Reshaping a minibinder against DNA polymerase III subunit chi

Our target is the chi subunit of DNA polymerase III from Burkholderiales, a component of the bacterial replication machinery.

The target sequence is: MTATRVDFHTQVNDKIHYSCRLIRKARAANCRIIVLIDNQEQAKILDQALWSLSDADFLPHLMLNDPLARHTPILIATEINQDQELPHRDLLLNLSHQVPVNFAEFNRVIEVVAKEERDAAEARLRFRQYQQFGVKPSHTIASTT

We start from this 63-residue minibinder: MSKRKYKYTAEEISEVIDKNPDKFEKLKNKYMKGVKTAEAKKRNFEKYYDEAIEEAEEYLDKQ

Predicted complex (target, then binder):
């Protein structure tokens, strides 16, 4: 029986910027992260944002399927397959619109939900999906504005 | 959708690095120690990455 903690951070103004701050915090706590994001275009935006935020910190990141993935603490993926061996299990940061197939393999899942109604509505569906898997997700309103 | 075509599998390359931690830690420090700006960190990480792959592949070529 897994003890995965699922936390929804809602009413986020800028998903990419908020996610970069979460990644910085998690790295300061020595967590290794997999970020699941919808597509390559969004992955490139996150990649650029992470390098831009790292003047004070070393935030090396690679794609999940990279040969050096096991040796890199931040990994970005556009898909996670059920049979895939995952190099990191501390934190899954979900920026996608799906419940990750392997979510229970992580100690913690953070769901990032924008203020926009379409994103919020899809997140309510994922919240129910986690409940159907036997998880009681929490939620936190990320910040004002 | 790999940015680079690799001569060996990701697992084979990763195993070389696992078996040679001191070598690859020194290589990382060569490029990353003392690097202060985001642009320099990105550039030097890419150099480290490229050289790490080349050295792992050379190790495997000699096996």
């Amino acid at each position: 029986m897994t003890a995965t903690r699922v936390d929804f951070h809602t009413q986020v103004n800028d998903k990419i910027h908020y996610s970069c701050r979460l990644i910085r915090k998690a790295r300061a706590a020595n967590c290794r992260i997999i970020v699941l994001i919808d597509n390559q275009e969004q992955a490139k935006i996150l990649d650029q944002a992470l390098w831009s935020l790292s003047d004070a910190d070393f935030l090396p990141h690679l794609m999940l399927n990279d040969p050096l993935a096991r040796h890199t603490p931040i990994l970005i993926a556009t898909e996670i397959n059920q049979d895939q061996e995952l190099p990191h299990r501390d934190l899954l940061l979900n920026l996608s619109h799906q419940v990750p197939v392997n979510f229970a393999e992580f100690n913690r899942v953070i769901e990032v939900v924008a203020k926009e109604e379409r994103d919020a509505a899809e997140a309510r569906l994922r919240f129910r999906q986690y409940q159907q898997f036997g998880v009681k997700p929490s939620h936190t309103i990320a910040s004002t504005t | 959708m790999s940015k680079r075509k690799y001569k060996y599998t990701a697992e084979e390359i990763s195993e070389v690095i696992d078996k040679n931690p001191d070598k690859f830690e020194k290589l990382k420090n060569k490029y990353m120690k003392g690097v202060k700006t985001a642009e320099a960190k990105k550039r030097n990480f890419e150099k480290y990455y490229d050289e790490a792959i080349e050295e792992a592949e050379e190790y495997l070529d000699k096996q």

The site on the target runs from a helix bearing Asp47 and Trp51, through a loop with Asp55, Phe58 and Pro60, into a strand with Leu62, and on to a loop with Asp66, Pro67, Leu68, Arg70 and His71. The binder meets it mainly with its first and third helices. All structures and binding effects here are model predictions, and experiments might show otherwise. Each mutant is compared with the parent, meaning the best design so far, and every change is in the binder.

We begin with p.Val35Ala, which is expected to leave affinity about the same. Neither side chain at this loop position makes steady contact with the target. Nearby, binder Lys42 gains a salt bridge to target Asp47, while binder Ala38 loses its backbone hydrogen bond to target Asp55. The parent stays.

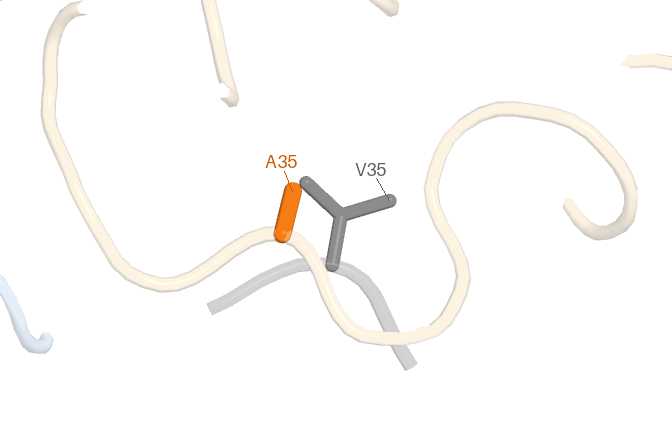
The p.Val35Ala change, with no target residue near enough to draw; close-ups show old side chains in gray, new ones in orange and target residues in blue. The close-ups each come from a single predicted structure, whose polar contacts are dashed; a bond that most other predictions lack is treated as absent in the text.

Next come p.Glu11Asp and p.Ile53Arg, together expected to reduce affinity. Glu11, in the first helix, has no steady partner, while Ile53, in the third, rests on target Pro67. The mutant cannot be placed reliably on the target. A charged arginine may suit that nonpolar contact poorly, but either change could be responsible, and both are dropped.

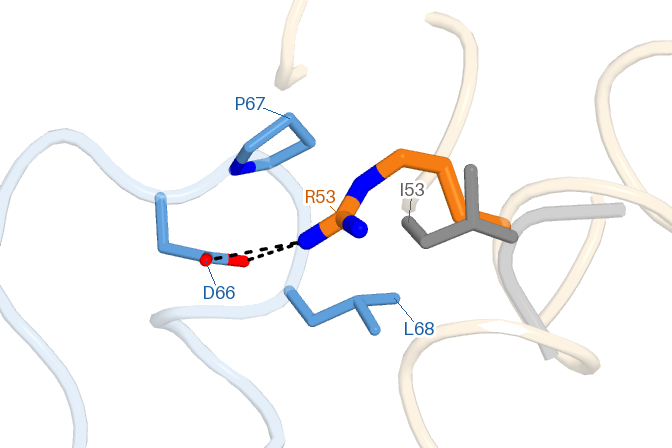
The p.Ile53Arg change with target Asp66, Pro67 and Leu68.

With p.Ala10Met, in the first helix, affinity is expected to rise greatly. Alanine touches target Pro67, and the longer methionine reaches Leu68 as well. Binder Ser14 gains a backbone hydrogen bond to target His71, although binder Tyr6 and Ile13 leave Pro67. The benefit may come from wider nonpolar contact or from the accompanying rearrangement. This mutant becomes the parent.

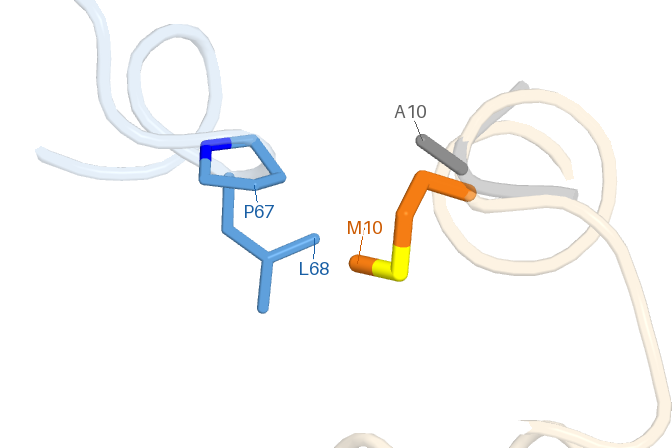
The p.Ala10Met change with target Pro67 and Leu68, the old binder laid onto the new pose.

The pair p.Lys36Arg and p.Lys42Tyr is expected to reduce affinity sharply. Lys36, in a loop, only grazes target Asp55, whereas Lys42, in the third helix, lies against target Trp51. Lysine offers a tryptophan both a flexible hydrocarbon stem and a positive charge, which tyrosine cannot reproduce. With no dependable model of the bound mutant, that explanation is tentative, and we keep the parent.

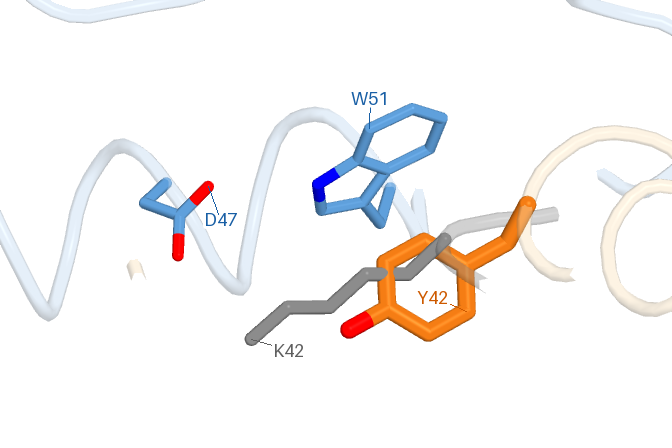
The p.Lys42Tyr change with target Asp47 and Trp51.

Now take p.Ile17Val with p.Asn20Phe, a combination expected to enhance affinity. In the first helix, the smaller valine keeps isoleucine's contacts with target Leu68 and His71. Loop position 20 has no steady partner before or after. Binder Tyr6 returns to target Pro67, and binder Met10 shifts from target Leu68 toward Asn65 and Asp66. The helix may sit more comfortably, though neither change can be credited alone. Both are carried forward.

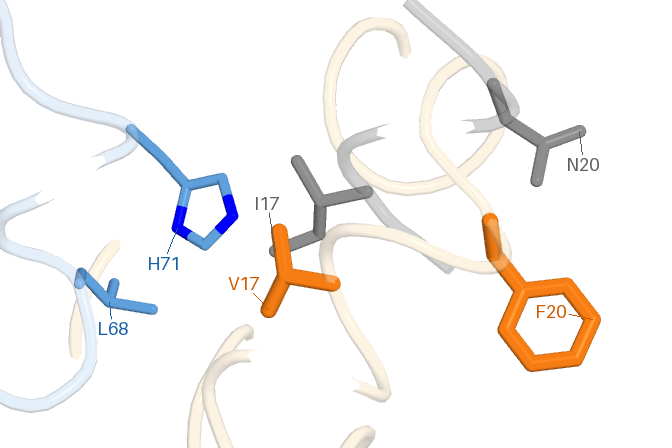
The p.Ile17Val and p.Asn20Phe changes with target Leu68 and His71.

Combining p.Met10Ala and p.Lys28Leu is expected to enhance affinity. Back as alanine, position 10 gives up target Asn65 and Asp66 but keeps Pro67. In the second helix, Lys28 has no steady contact, and leucine just brushes target Phe58. These contacts hardly explain the gain; perhaps leucine helps the binder's own packing. Methionine is evidently dispensable in this setting, and the mutant is our new parent.

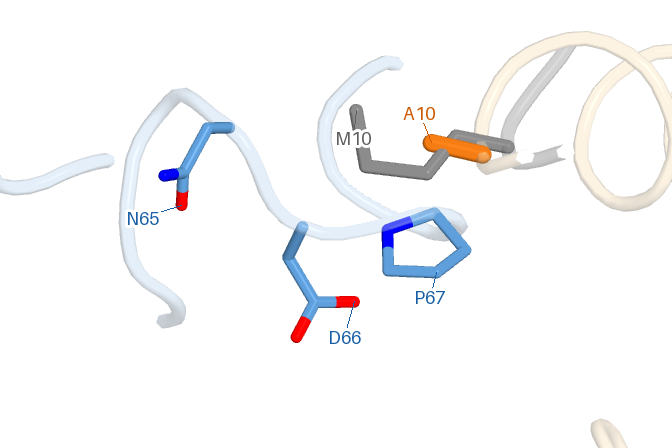
The p.Met10Ala change with target Asn65, Asp66 and Pro67.

For p.Tyr49Lys, in the third helix, the expectation is reduced affinity. Tyrosine lies against target Leu62, Asp66 and Leu68 and hydrogen bonds to Asp66. Lysine still reaches the leucines and forms a salt bridge with Asp66, while binder Met1 loses target Asp47, Leu62 and Met63. An exposed charge pair probably cannot replace a broad ring against this nonpolar surface, so tyrosine stays.

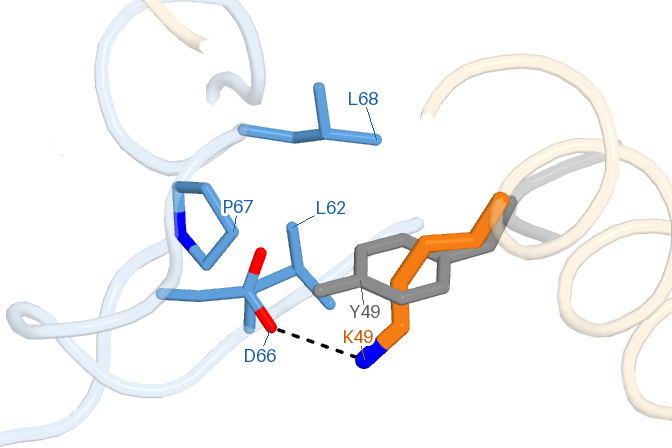
The p.Tyr49Lys change with target Leu62, Asp66, Pro67 and Leu68.

Introducing p.Lys36Gly and p.Ala52Gly is expected to reduce affinity. Position 36 remains at the fringe of target Asp55, and position 52 loses its faint touch on target Leu68. So little changes at the interface that the cost may lie within the binder, since glycine loosens a backbone and tends to destabilize helices such as the third. Neither change is kept.

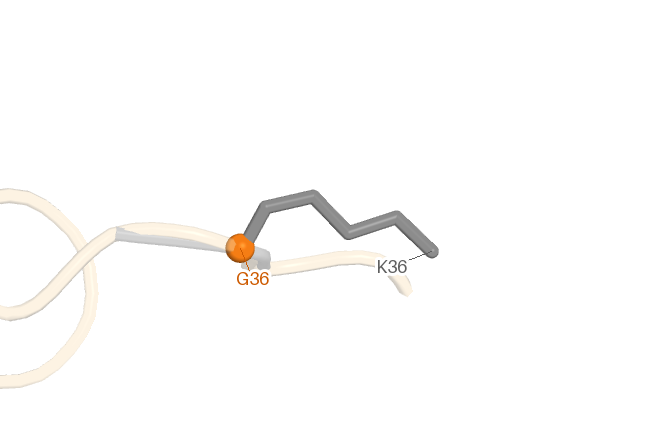
The p.Lys36Gly change, with no target residue near enough to draw.

Then there is p.Ala38Pro, early in the third helix, which is expected to lower affinity. In the parent, the backbone of Ala38 hydrogen bonds to target Asp55. Proline has no amide hydrogen to donate and merely rests against that aspartate. Binder Lys41 also trades packing against target Phe58 for Asp57. The missing bond is a plausible cause, and alanine remains.

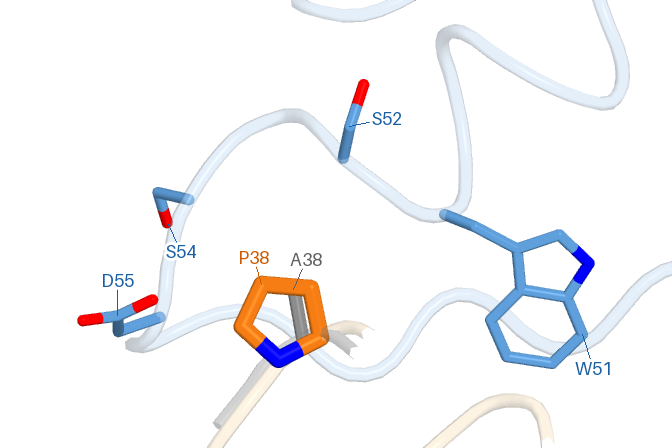
The p.Ala38Pro change with target Trp51, Ser52, Ser54 and Asp55.

Together, p.Ser14Asp and p.Lys42Phe are expected to reduce affinity. Ser14, in the first helix, hydrogen bonds to target Arg70 and the backbone of Pro67. Aspartate forms a salt bridge with Arg70 and bonds to the backbone of Leu68 instead. Phe42 still lies on target Trp51, but binder Tyr49 loses its hydrogen bond to target Asp66. That shift or the lost lysine may outweigh the new charge pair. The parent stands.

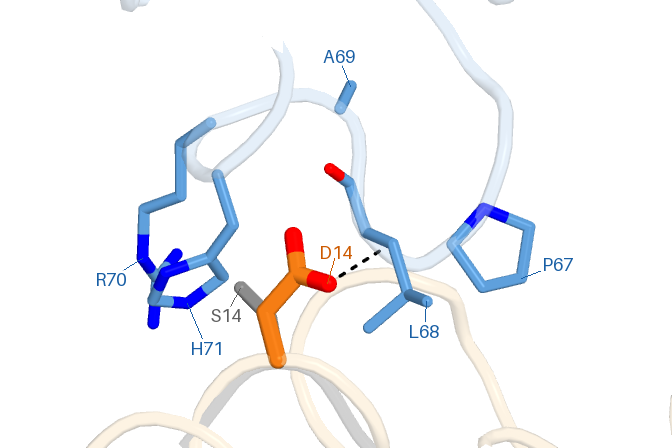
The p.Ser14Asp change with target Pro67, Leu68, Ala69, Arg70 and His71.

On its own, p.Phe45Leu is expected to reduce affinity greatly. Phe45, in the middle of the third helix, sits against target Trp51, Phe58 and Pro60. Leucine touches the same residues, but binder Lys41 loses target Phe58, and binder Tyr49 moves its hydrogen bond from target Asp66 to Thr72. This patch seems to need the size and flat face of an aromatic ring, beyond simple hydrophobicity. We keep phenylalanine.

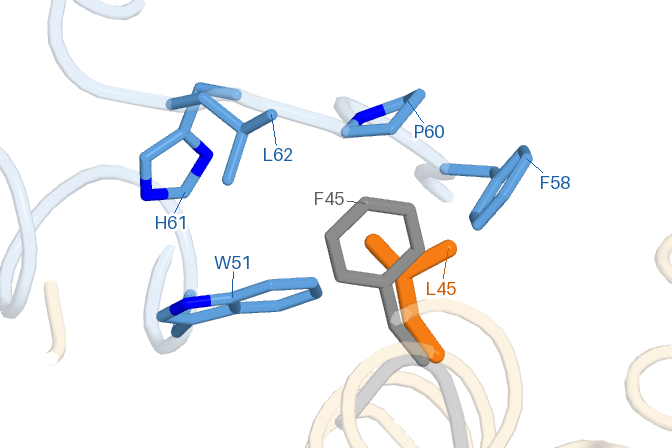
The p.Phe45Leu change with target Trp51, Phe58, Pro60, His61 and Leu62.

The changes p.Asp18Asn and p.Phe45Asn bring a large expected drop in affinity. Asp18, in the first helix, forms a salt bridge with target Arg70 and a hydrogen bond with His71. Asparagine removes that charge, and at position 45 it puts a small polar group in place of the ring. No trustworthy bound arrangement emerges. Given the leucine result, losing Phe45 could be enough, and both changes are discarded.

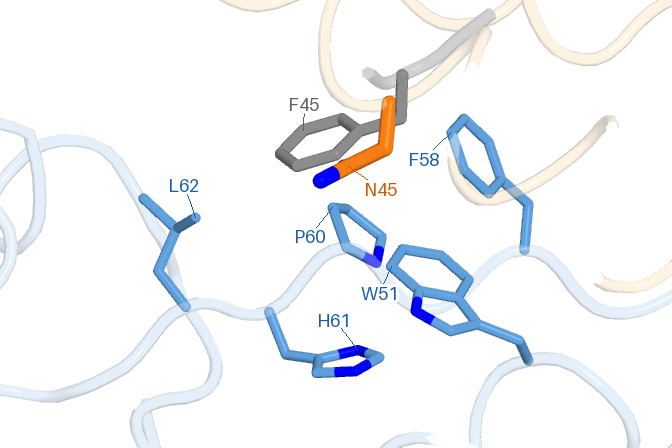
The p.Phe45Asn change with target Trp51, Phe58, Pro60, His61 and Leu62.

With p.Val17Glu and p.Ala52Ser, affinity is expected to fall steeply. Valine rests on target His71, and glutamate reaches Leu68 too, but gains no salt bridge. Serine, like alanine, only skims target Leu68. Pressing a charge against a leucine may be costly, although the serine could contribute. The parent is unchanged.

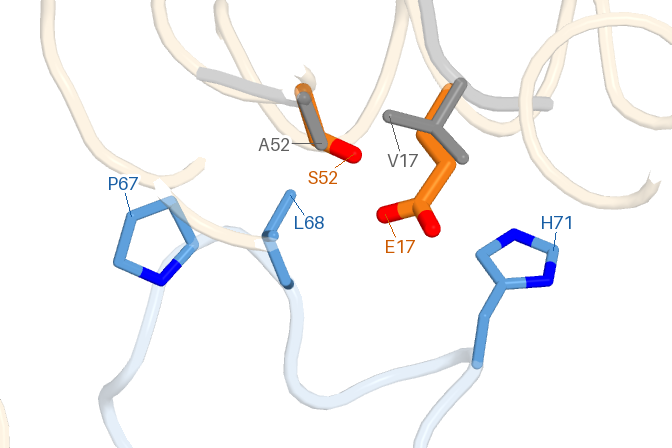
The p.Val17Glu and p.Ala52Ser changes with target Pro67, Leu68 and His71.

Pairing p.Tyr6Val with p.Asp18Lys is expected to reduce affinity substantially. Tyr6, in the opening loop, lies on target Pro67, a contact valine loses. Lys18 gives up aspartate's bonds to target Arg70 and His71 and brings a positive charge close to that arginine, while finding a salt bridge to target Glu85. Repulsion and lost packing both plausibly contribute, and neither change goes forward.

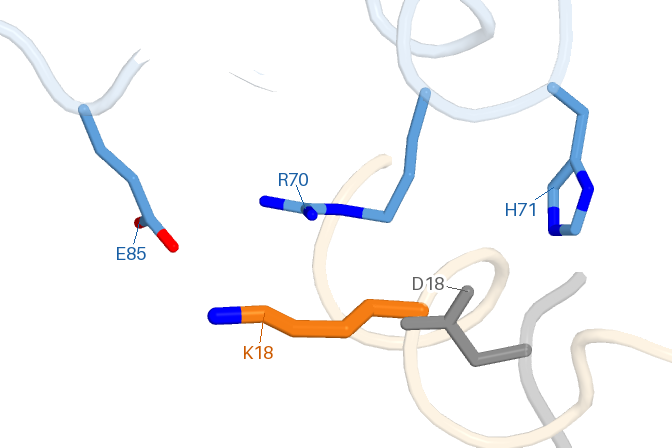
The p.Asp18Lys change with target Arg70, His71 and Glu85.

Our next mutant carries p.Met32Trp and p.Lys36His, and its expected affinity is much reduced. In the second helix, tryptophan touches target Phe58 as methionine does, and binder Leu28 now settles against it too. Histidine stays marginal to target Asp55. The contacts do not explain the loss, though tryptophan may be too bulky here. We stay with the parent.

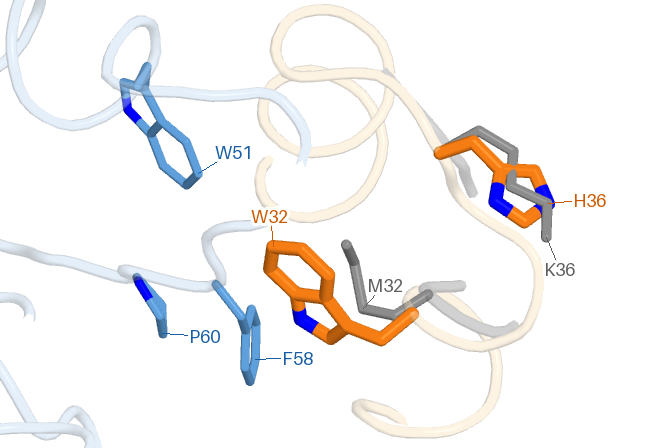
The p.Met32Trp and p.Lys36His changes with target Trp51, Phe58 and Pro60.

The change p.Tyr6Phe is expected to have little effect on affinity. Phenylalanine lies on target Pro67 just as tyrosine does, and binder Met1 loses its contact with target Ile76. Aromatic rings pack well against proline, and the hydroxyl seems to add little. With no clear gain, tyrosine is retained.

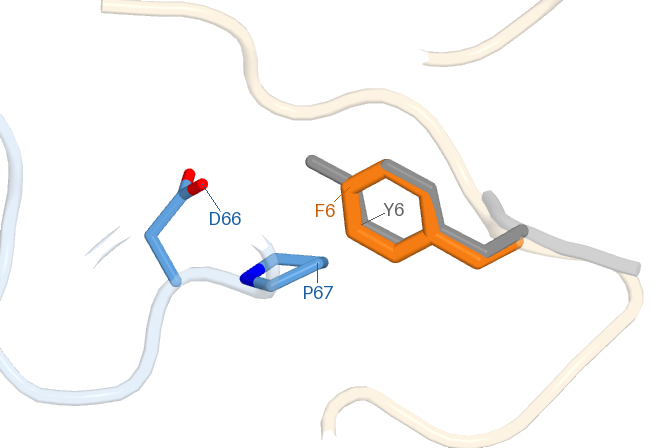
The p.Tyr6Phe change with target Asp66 and Pro67.

For p.Lys36Tyr with p.Lys42Leu, we expect a large reduction in affinity. Tyr36 scarcely reaches target Asp55, Leu42 keeps the contact with target Trp51, and binder Met1 leaves target Asp47, Met63 and Ile76. Both changes remove positive charge near an acidic stretch of the target, which may matter. Yet the arginine and tyrosine pair kept a charge at 36 and also fared badly, so charge there is not sufficient. Both lysines stay.

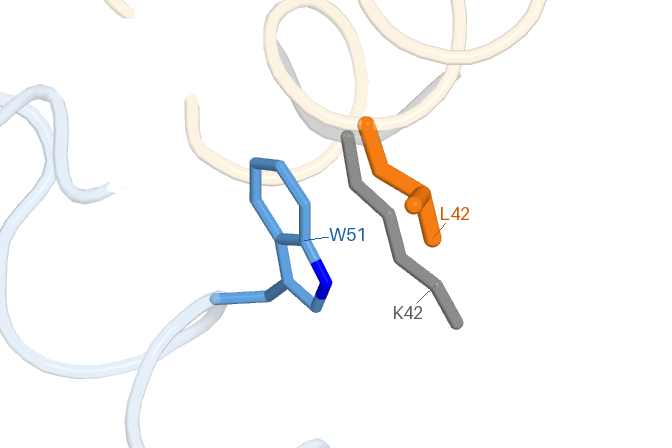
The p.Lys42Leu change with target Trp51.

Under p.Met32Ile, expected affinity is essentially unchanged. Isoleucine takes over methionine's contact with target Phe58, and the rest of the interface holds. A medium-sized nonpolar side chain appears adequate here, branched or not. The parent keeps its methionine.

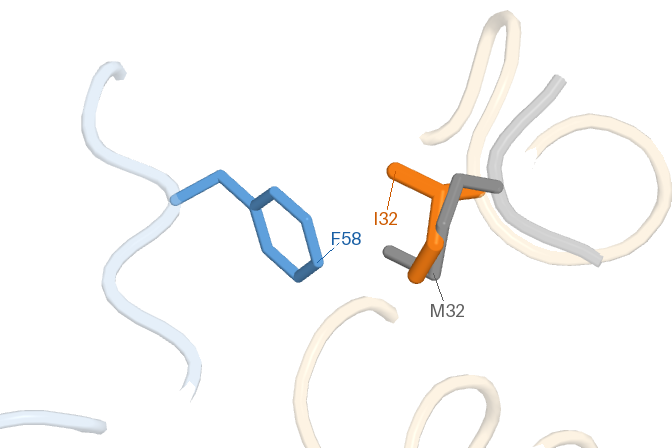
The p.Met32Ile change with target Phe58.

Putting p.Ala38Pro together with p.Ile53Met is expected to reduce affinity markedly. Proline again gives up the backbone hydrogen bond to target Asp55, now resting on Ser52 as well. Methionine adds target Pro67 to isoleucine's contact with Leu68. The loss is larger than with proline alone, suggesting that methionine adds a cost in this setting despite its reach. Neither change is adopted.

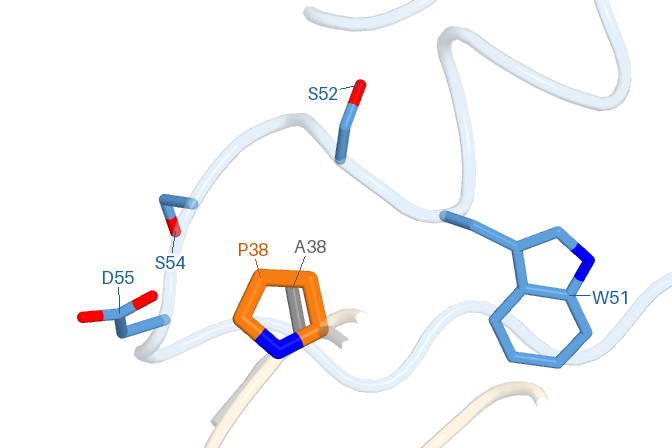
The p.Ala38Pro change with target Trp51, Ser52, Ser54 and Asp55.

The best design overall therefore carries p.Ile17Val, p.Asn20Phe and p.Lys28Leu, with position 10 back at alanine. Its interface is modelled with confidence, and it is expected to have greatly enhanced affinity over the starting design.

Its sequence is: MSKRKYKYTAEEISEVVDKFPDKFEKLLNKYMKGVKTAEAKKRNFEKYYDEAIEEAEEYLDKQ

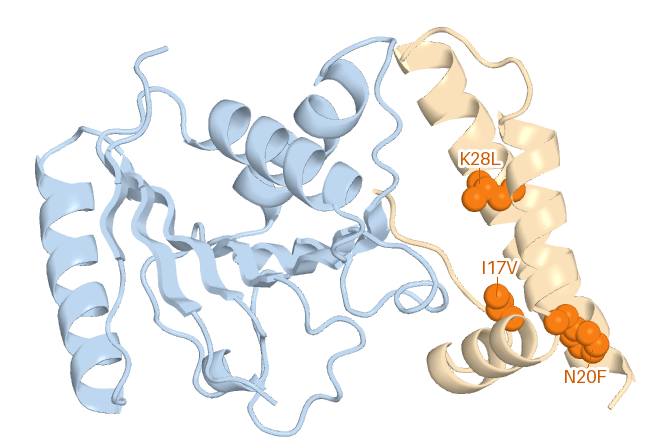
The whole final complex, with the target in pale blue, the binder in pale orange and side chains that differ from the start as orange spheres.

So what does this target want? The predictions favor aromatic side chains on the binder's third helix: phenylalanine at 45 against target Trp51, Phe58 and Pro60, and tyrosine at 49 across target Leu62 and Leu68, bonding to Asp66. They also favor a backbone at binder position 38 that can hydrogen bond to target Asp55. Each of these is supported by a single change.

Around that core, the favored binder has an aromatic ring at 6 for target Pro67, a medium nonpolar residue at 32 for target Phe58, and alanine or methionine at 10, depending on context. Paired changes point less firmly to Ser14 and Asp18 facing target Arg70, Val17 against target His71, Lys42 against target Trp51, Ile53 against target Leu68, and keeping Lys36. Binder Phe20 and Leu28 arrive in favorable pairs despite little or no direct contact.

The predictions argue against shrinking the binder's ring at 45, lysine at 49 and proline at 38. More tentatively, they disfavor charges at 17 or 53, a positive charge facing target Arg70, tryptophan at 32 and glycine in the third helix. They favor preserving the aromatic packing over trading it for a new salt bridge.